Mutations in a nanobody designed against a bacterial DUF2188 domain-containing protein

The target was a bacterial DUF2188 domain-containing protein, or possibly one domain of it, with the sequence: MTNSYAPEVQCDHSGKWYGNALRFASESEAQKNVRDLASRWTLVHNTRVVPSEDPPNYRWDDTLGLVRITGGDDKHVAPDHTATL

The starting nanobody, numbered sequentially rather than by an antibody scheme, was: QVKLEESGGGSVQAGGSLRLSCAASGHISSYKAMGWFRQVPGKEREGVARIILGYGFTWYADSVRDRFTISQDNAKNTVYLQMNSLKLEDTAIYYCTLTDELGSLETDEPDVWGQGTQVTVSS

The predicted pose of the binder on its target:
Amino acid sequence: MTNSYAPEVQCDHSGKWYGNALRFASESEAQKNVRDLASRWTLVHNTRVVPSEDPPNYRWDDTLGLVRITGGDDKHVAPDHTATL
Amino acid sequence: QVKLEESGGGSVQAGGSLRLSCAASGHISSYKAMGWFRQVPGKEREGVARIILGYGFTWYADSVRDRFTISQDNAKNTVYLQMNSLKLEDTAIYYCTLTDELGSLETDEPDVWGQGTQVTVSS
């Protein structure tokens, strides 16, 4: 059962996909996040979004970028997400 | 001169859980990844999990996928390894590591090693 969408990247020479702790309620938000990440992190050469059973913890605001979901307390999120802006 | 200090090791029955912590002291801004290796006596060290510092992307060895979770607390220069559903074969010395270049999260050799913490899983 899909509860959220998660970004994944290829960022090294292995061909493997790597995920992080960000979980968005919609695929569109996750796509916006991972495309913004790729524009800032030159080692990223592929991106995708995958479904997840985890509950959402962030949303993407077109002006503010990453915004923590109220009620999705910090015990369920990555402790530092400034590098993903 | 960066120091890595592991904690949280110990003994647990199979099926149980442990949480390892690794605090880095010193200047870590030049490092790209932090993670965990382990060594069973008589065998070579093997990678367990790594996380890209700041961005939070993770890699896991196939043997621990879906049972172990690596996470970071950048405010404290600390990474954690949550180990669930522990098996006898998880018994090993677990080493915290830092890697200063990102080539392959699976195969890159760490540049800094902690002293290790023993994890023992018994039936």

No experiment lies behind the structures or binding outcomes described here; all are computed predictions.

Following G103Y in CDR3, the binder was predicted to bind the target far more tightly than the starting design. Gly103 had made a backbone-to-backbone hydrogen bond with the target's His13. Tyr103 kept that bond and also packed against the histidine, probably burying surface that glycine could not cover. This mutant became the baseline.

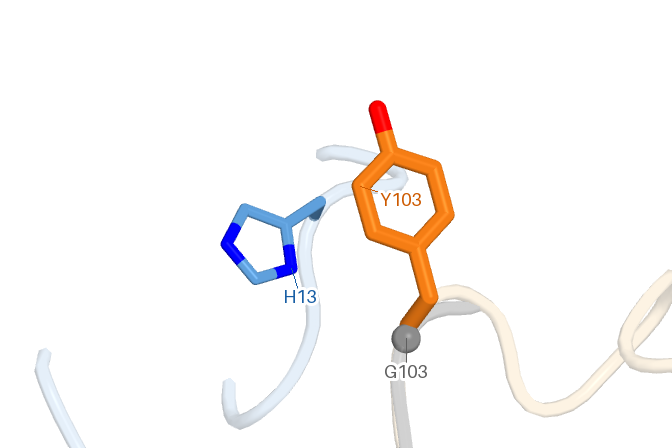
G103Y beside target His13, with the old side chain in gray, the new one in orange and target residues in blue. Dashes in these pictures mark polar contacts in a single prediction; only those that persist from model to model count as bonds in the text.

The T99F mutation, also in CDR3, boosted predicted affinity further and was carried forward. Neither side chain touched the target consistently, so the effect seemed to come through a shift in pose. The binder's Arg50 gained a salt bridge with target Asp12 and packed against target Lys16, despite their like charges. In exchange, Tyr103 lost its backbone bond to target His13, and the binder's Leu105 lost a hydrogen bond to Asp12 and its packing on target Tyr18.

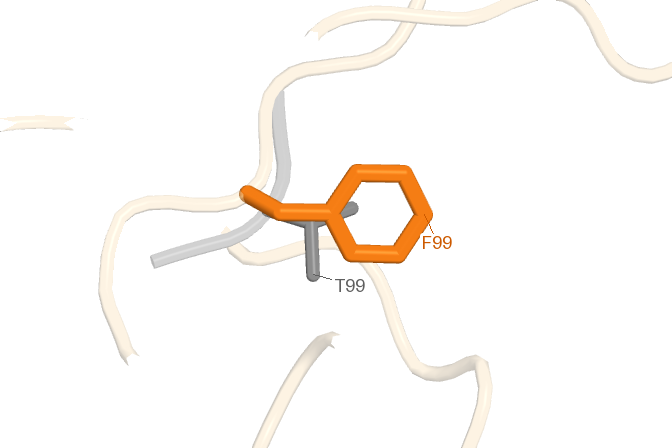
T99F, with the previous binder superimposed on the new pose and no target residue near enough to draw.

Carrying D108E in CDR3, the binder formed a modelled interaction much weaker than that of the baseline. Aspartate and glutamate both made a salt bridge with target Lys16, so the contacts did not explain the loss. The pose shifted, perhaps to accommodate the extra methylene group. Asp108 was retained.

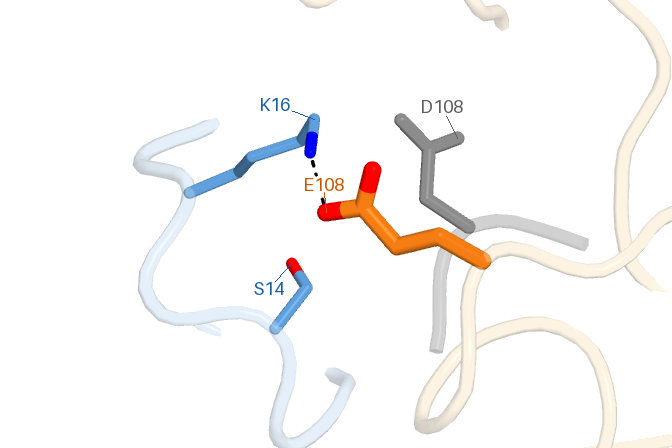
D108E with target Ser14 and Lys16.

Following F57T+W59N in CDR2, the binder was expected to bind far less tightly, and the pair was discarded. Phe57 had packed against the target's Val9, Tyr18, Gly19, Asn20, Leu37 and Trp41, while Trp59 had lain against Lys16 and Tyr18. With both rings replaced by small polar groups, no reliable pose emerged. Lost hydrophobic packing was the likely cause, although the two mutations could not be separated.

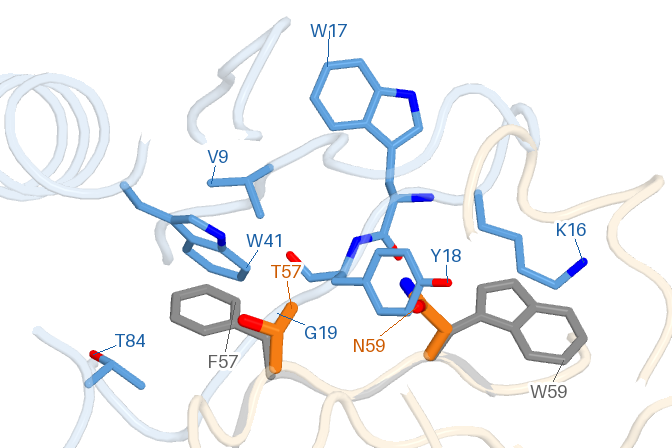
F57T+W59N superimposed on the baseline pose, with target residues including Val9, Lys16, Tyr18 and Trp41.

The G54R mutation in CDR2 severely compromised predicted affinity and was not kept. Gly54 had only grazed target Ala83 and Thr84, whereas arginine hydrogen-bonded to the backbone of target Leu85. The pose moved, and the binder's Arg50 lost its contacts with target Asp12 and Lys16. New contacts from the binder's Leu105 to Tyr18 and Glu106 to Lys16 apparently did not make up for this.

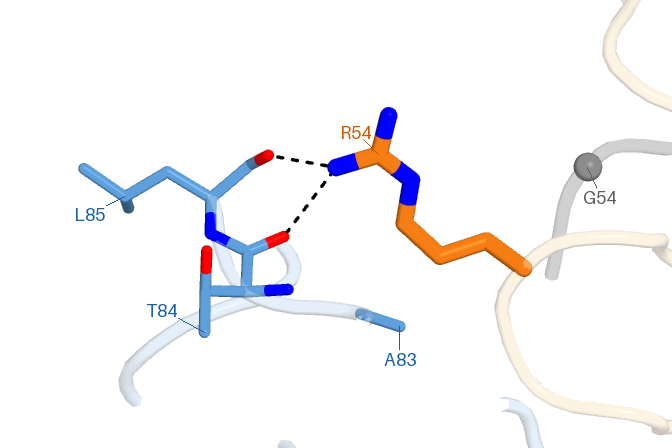
G54R with target Ala83, Thr84 and Leu85.

Carrying R50W in CDR2, the binder made a weaker predicted interaction than the baseline. Tryptophan preserved arginine's packing on target Lys16 and Tyr18 and its hydrogen bond to Tyr18, and it removed the like-charge pairing with Lys16. It could not, however, form the salt bridge with target Asp12. That loss probably outweighed new CDR3 contacts with target Asp12 and His13, and Arg50 stayed.

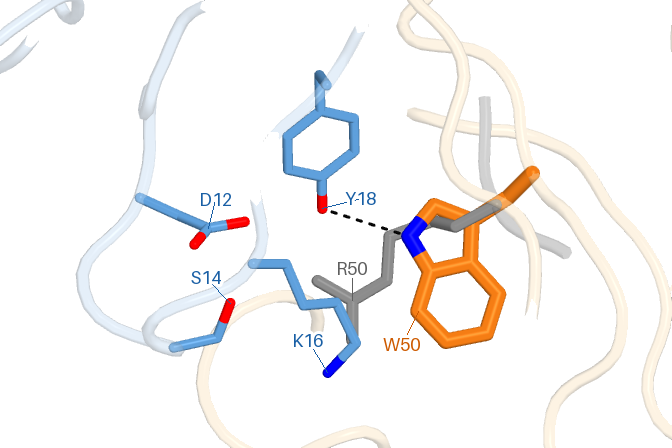
R50W with target Asp12, Ser14, Lys16 and Tyr18.

Following F57Q, the binder was predicted to hold the target much less tightly than the baseline did. The broad contact of Phe57, reaching from the target's strand residue Val9 to its helical Leu37, gave way to a complex that could not be modelled with confidence. A flexible polar amide was presumably a poor substitute for a flat nonpolar ring, and the mutation was dropped.

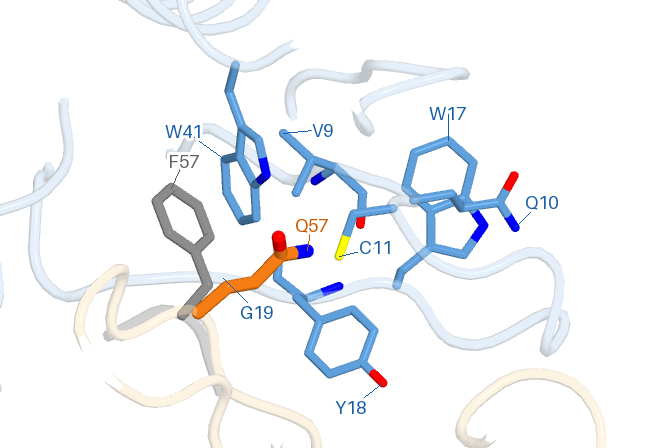
F57Q superimposed on the baseline pose, with target residues including Val9, Tyr18, Gly19 and Trp41.

The R50L mutation sharply reduced computed affinity and was rejected. No dependable pose was found. Leucine could offer neither the salt bridge to target Asp12 nor the hydrogen bond to target Tyr18. Tryptophan had kept the latter along with the packing, which may be why its penalty was milder.

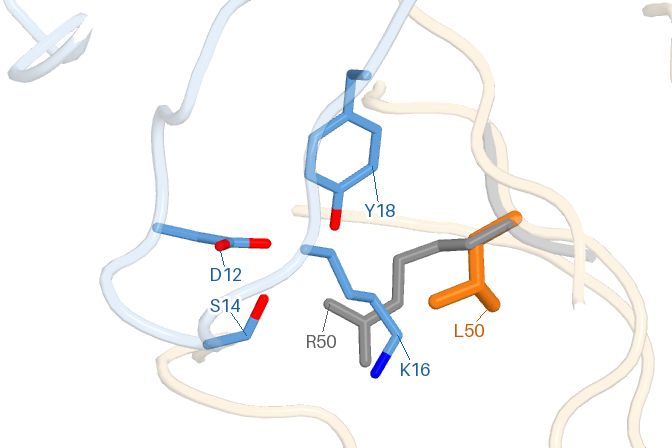
R50L superimposed on the baseline pose, with target Asp12, Ser14, Lys16 and Tyr18.

Carrying Y55D in CDR2, the binder was modelled as interacting far more weakly than the baseline. Tyr55 had rested against target Trp41 and Thr84, but the aspartate mutant had no convincing placement. A short, charged side chain is costly to bury and probably could not cover the tryptophan as a ring did. Tyr55 remained.

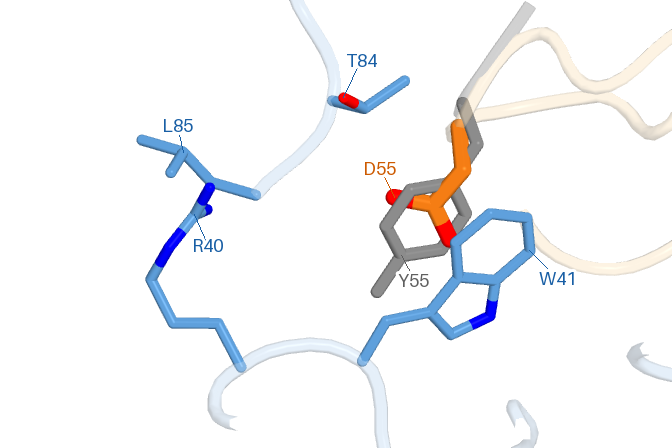
Y55D superimposed on the baseline pose, with target Arg40, Trp41, Thr84 and Leu85.

Following G54M+E106N, the binder was predicted to bind more tightly, and this mutant became the baseline. Met54 only brushed target Asp80, much as glycine had brushed Ala83 and Thr84. In CDR3, Asn106 kept glutamate's packing on target His13 and added a hydrogen bond to its backbone, while the binder's Leu102 moved from target Leu43 to Asp12. The new bond, or one less negative charge near Asp12, may have helped, but neither mutation was tested alone. The tolerance of methionine suggested that size alone had not been the problem with Arg54.

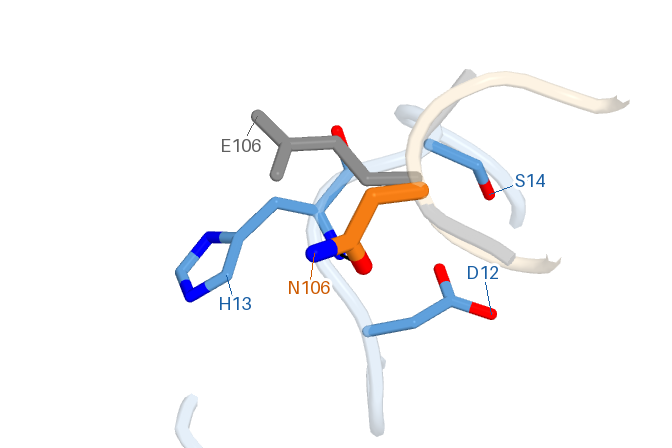
The E106N mutation of this pair, with target Asp12, His13 and Ser14.

The T58E+N106G mutations greatly compromised predicted affinity and were set aside. In CDR2, Thr58 had bonded to the backbone of target Gly19 through both its own backbone and its hydroxyl, while Asn106 had held target His13. The mutant yielded no trustworthy pose. Glutamate lacks the hydroxyl donor and glycine has no side chain, so either could have been responsible.

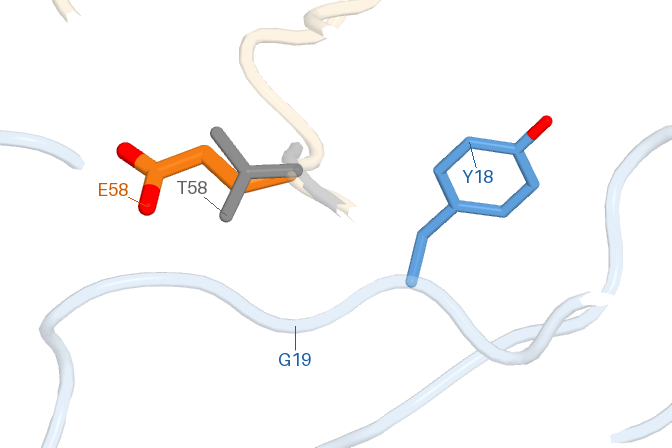
The T58E mutation of this pair, superimposed on the baseline pose, with target Tyr18 and Gly19.

Carrying F57Y, the binder formed a far weaker predicted interaction than the baseline. Although only a hydroxyl was added, the mutant could not be placed reliably. The site around Phe57, lined by target Val9, Tyr18, Leu37 and Trp41, may have had neither room nor a partner for a polar group. Aromatic character alone seemed insufficient, and phenylalanine was kept.

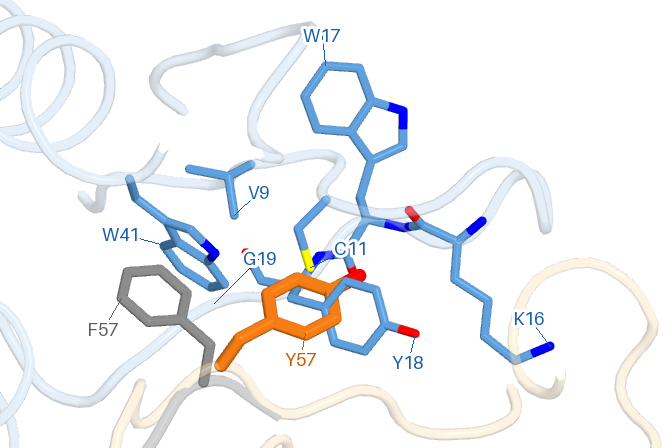
F57Y superimposed on the baseline pose, with target residues including Val9, Cys11, Tyr18 and Trp41.

Following Y55K+L105F, the binder was expected to bind much less tightly, leaving the baseline unchanged. Tyr55 had packed on target Trp41 and His81, and Leu105 in CDR3 on target Asp12. No credible pose remained. Losing the ring at position 55 was consistent with Y55D, but the bulkier Phe105 might also have contributed.

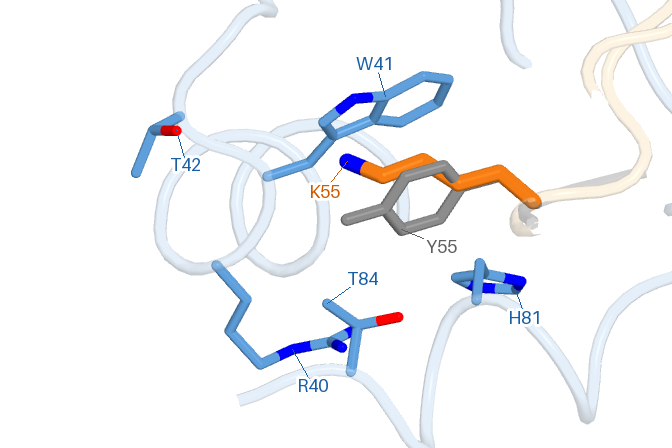
The Y55K mutation of this pair, superimposed on the baseline pose, with target residues including Arg40, Trp41 and His81.

The R50Q mutation caused a large fall in predicted affinity and was not adopted. The binder took up a different pose, in which Gln50 had no persistent contact with the target. Shorter than arginine and uncharged, glutamine apparently could not maintain the links to target Asp12, Lys16 and Tyr18.

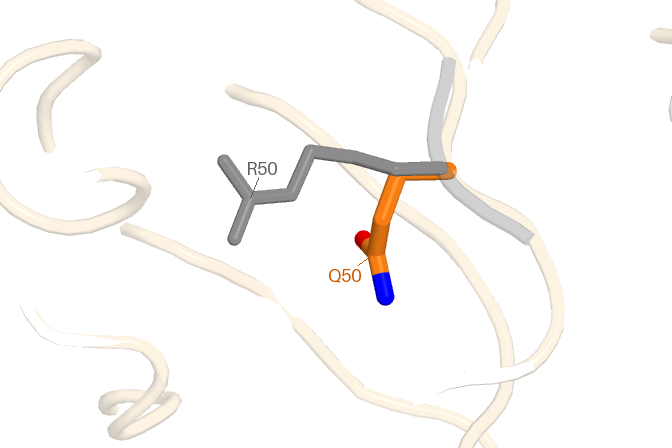
R50Q, with the baseline binder superimposed on the new pose and no target residue near enough to draw.

Carrying L105N, the binder made a much weaker computed interaction than the baseline, and leucine was retained. Leu105 had packed on target Asp12, whereas asparagine merely skimmed target Thr42 and Leu43. In the shifted pose the binder's Phe57 reached target Glu8, but Arg50 lost its packing on Lys16, Thr58 its side-chain bond to Gly19, and Leu102 its contact with Asp12. Leucine may therefore have helped seat both CDR2 and CDR3.

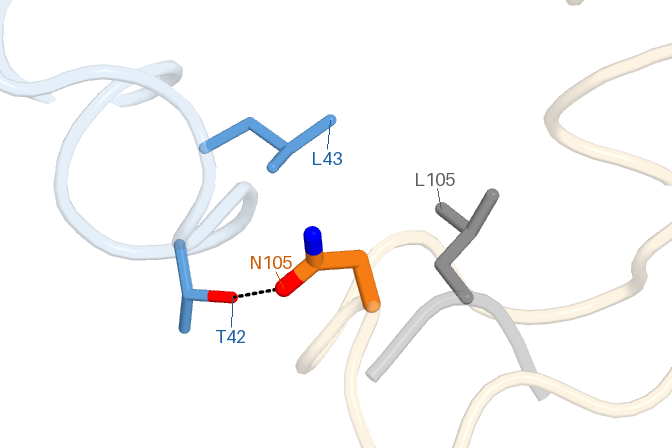
L105N, with the baseline binder superimposed on the new pose, beside target Thr42 and Leu43.

Following Y55G+L105F, predicted binding was far weaker, and the pair was discarded. Glycine removed the ring that had met target Trp41 and His81, while phenylalanine replaced the leucine beside target Asp12. The resulting pose was too uncertain to interpret, and the share of each mutation remained unknown.

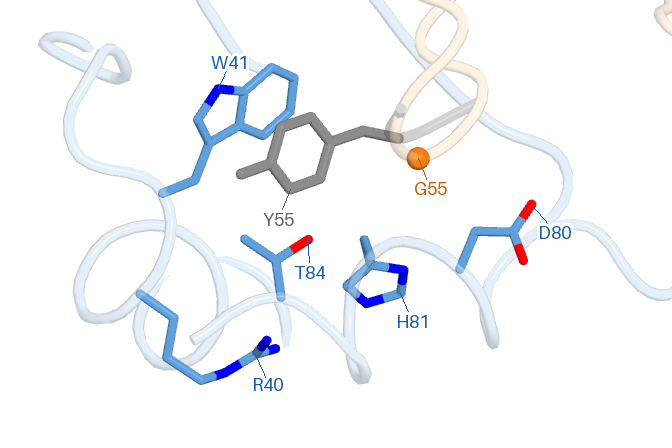
The Y55G mutation of this pair, superimposed on the baseline pose, with target residues including Trp41, Asp80 and His81.

The T58D+L105T mutations strongly compromised expected affinity and were not carried forward. No well-defined pose was obtained. Aspartate could not donate the side-chain hydrogen bond that Thr58 had made to target Gly19, and threonine offered less nonpolar surface than Leu105 had placed against target Asp12. Either change, or both, could have mattered.

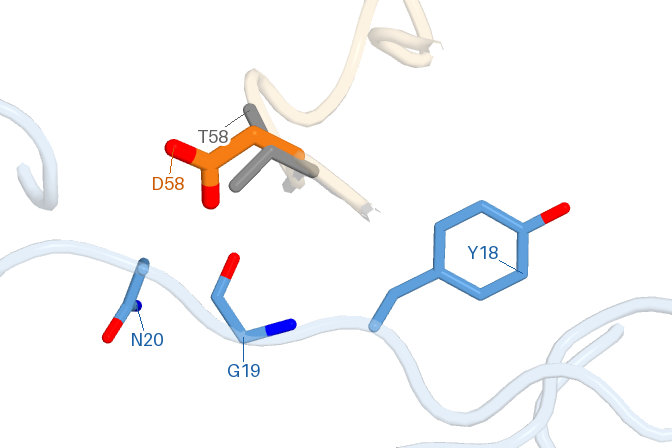
The T58D mutation of this pair, superimposed on the baseline pose, with target Tyr18, Gly19 and Asn20.

The best design overall carried G54M+T99F+G103Y+E106N. It had a confidently modelled interface and was predicted to bind far more tightly than the starting nanobody. Its sequence was: QVKLEESGGGSVQAGGSLRLSCAASGHISSYKAMGWFRQVPGKEREGVARIILMYGFTWYADSVRDRFTISQDNAKNTVYLQMNSLKLEDTAIYYCTLFDELYSLNTDEPDVWGQGTQVTVSS

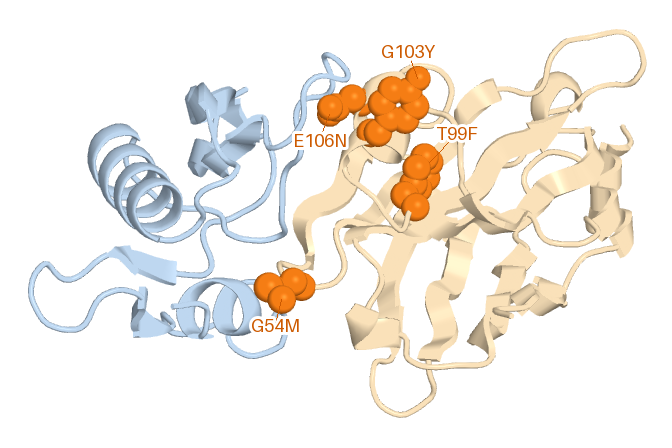
The final complex, with the target in pale blue, the binder in pale orange and side chains that differ from the start as orange spheres.

Taken together, the predictions favored a binder whose CDR2 covered the target's Tyr18 and Trp41 with nonpolar side chains. Position 57 called for phenylalanine, with even tyrosine disfavored, and position 55 for a ring against Trp41. The binder's Ile52 and Trp59 completed this surface, although neither was mutated alone. Among the polar contacts, the predictions favored arginine at position 50, pairing with target Asp12 and bonding to Tyr18, and aspartate rather than glutamate at 108, opposite target Lys16. Thr58 bonded to target Gly19 and Asn106 to target His13, but both were assessed only in paired mutants.

In CDR3, the models also preferred leucine at 105, against target Asp12, and aromatic residues at 99 and 103, though neither ring was a steady contact in the final complex. They argued against small or charged replacements for the CDR2 rings, removing the charge of Arg50, arginine at 54, and small polar residues at 105. A new contact was of little predicted value when it came with a shift that pulled the binder's Arg50 away from the target's Asp12 and Lys16.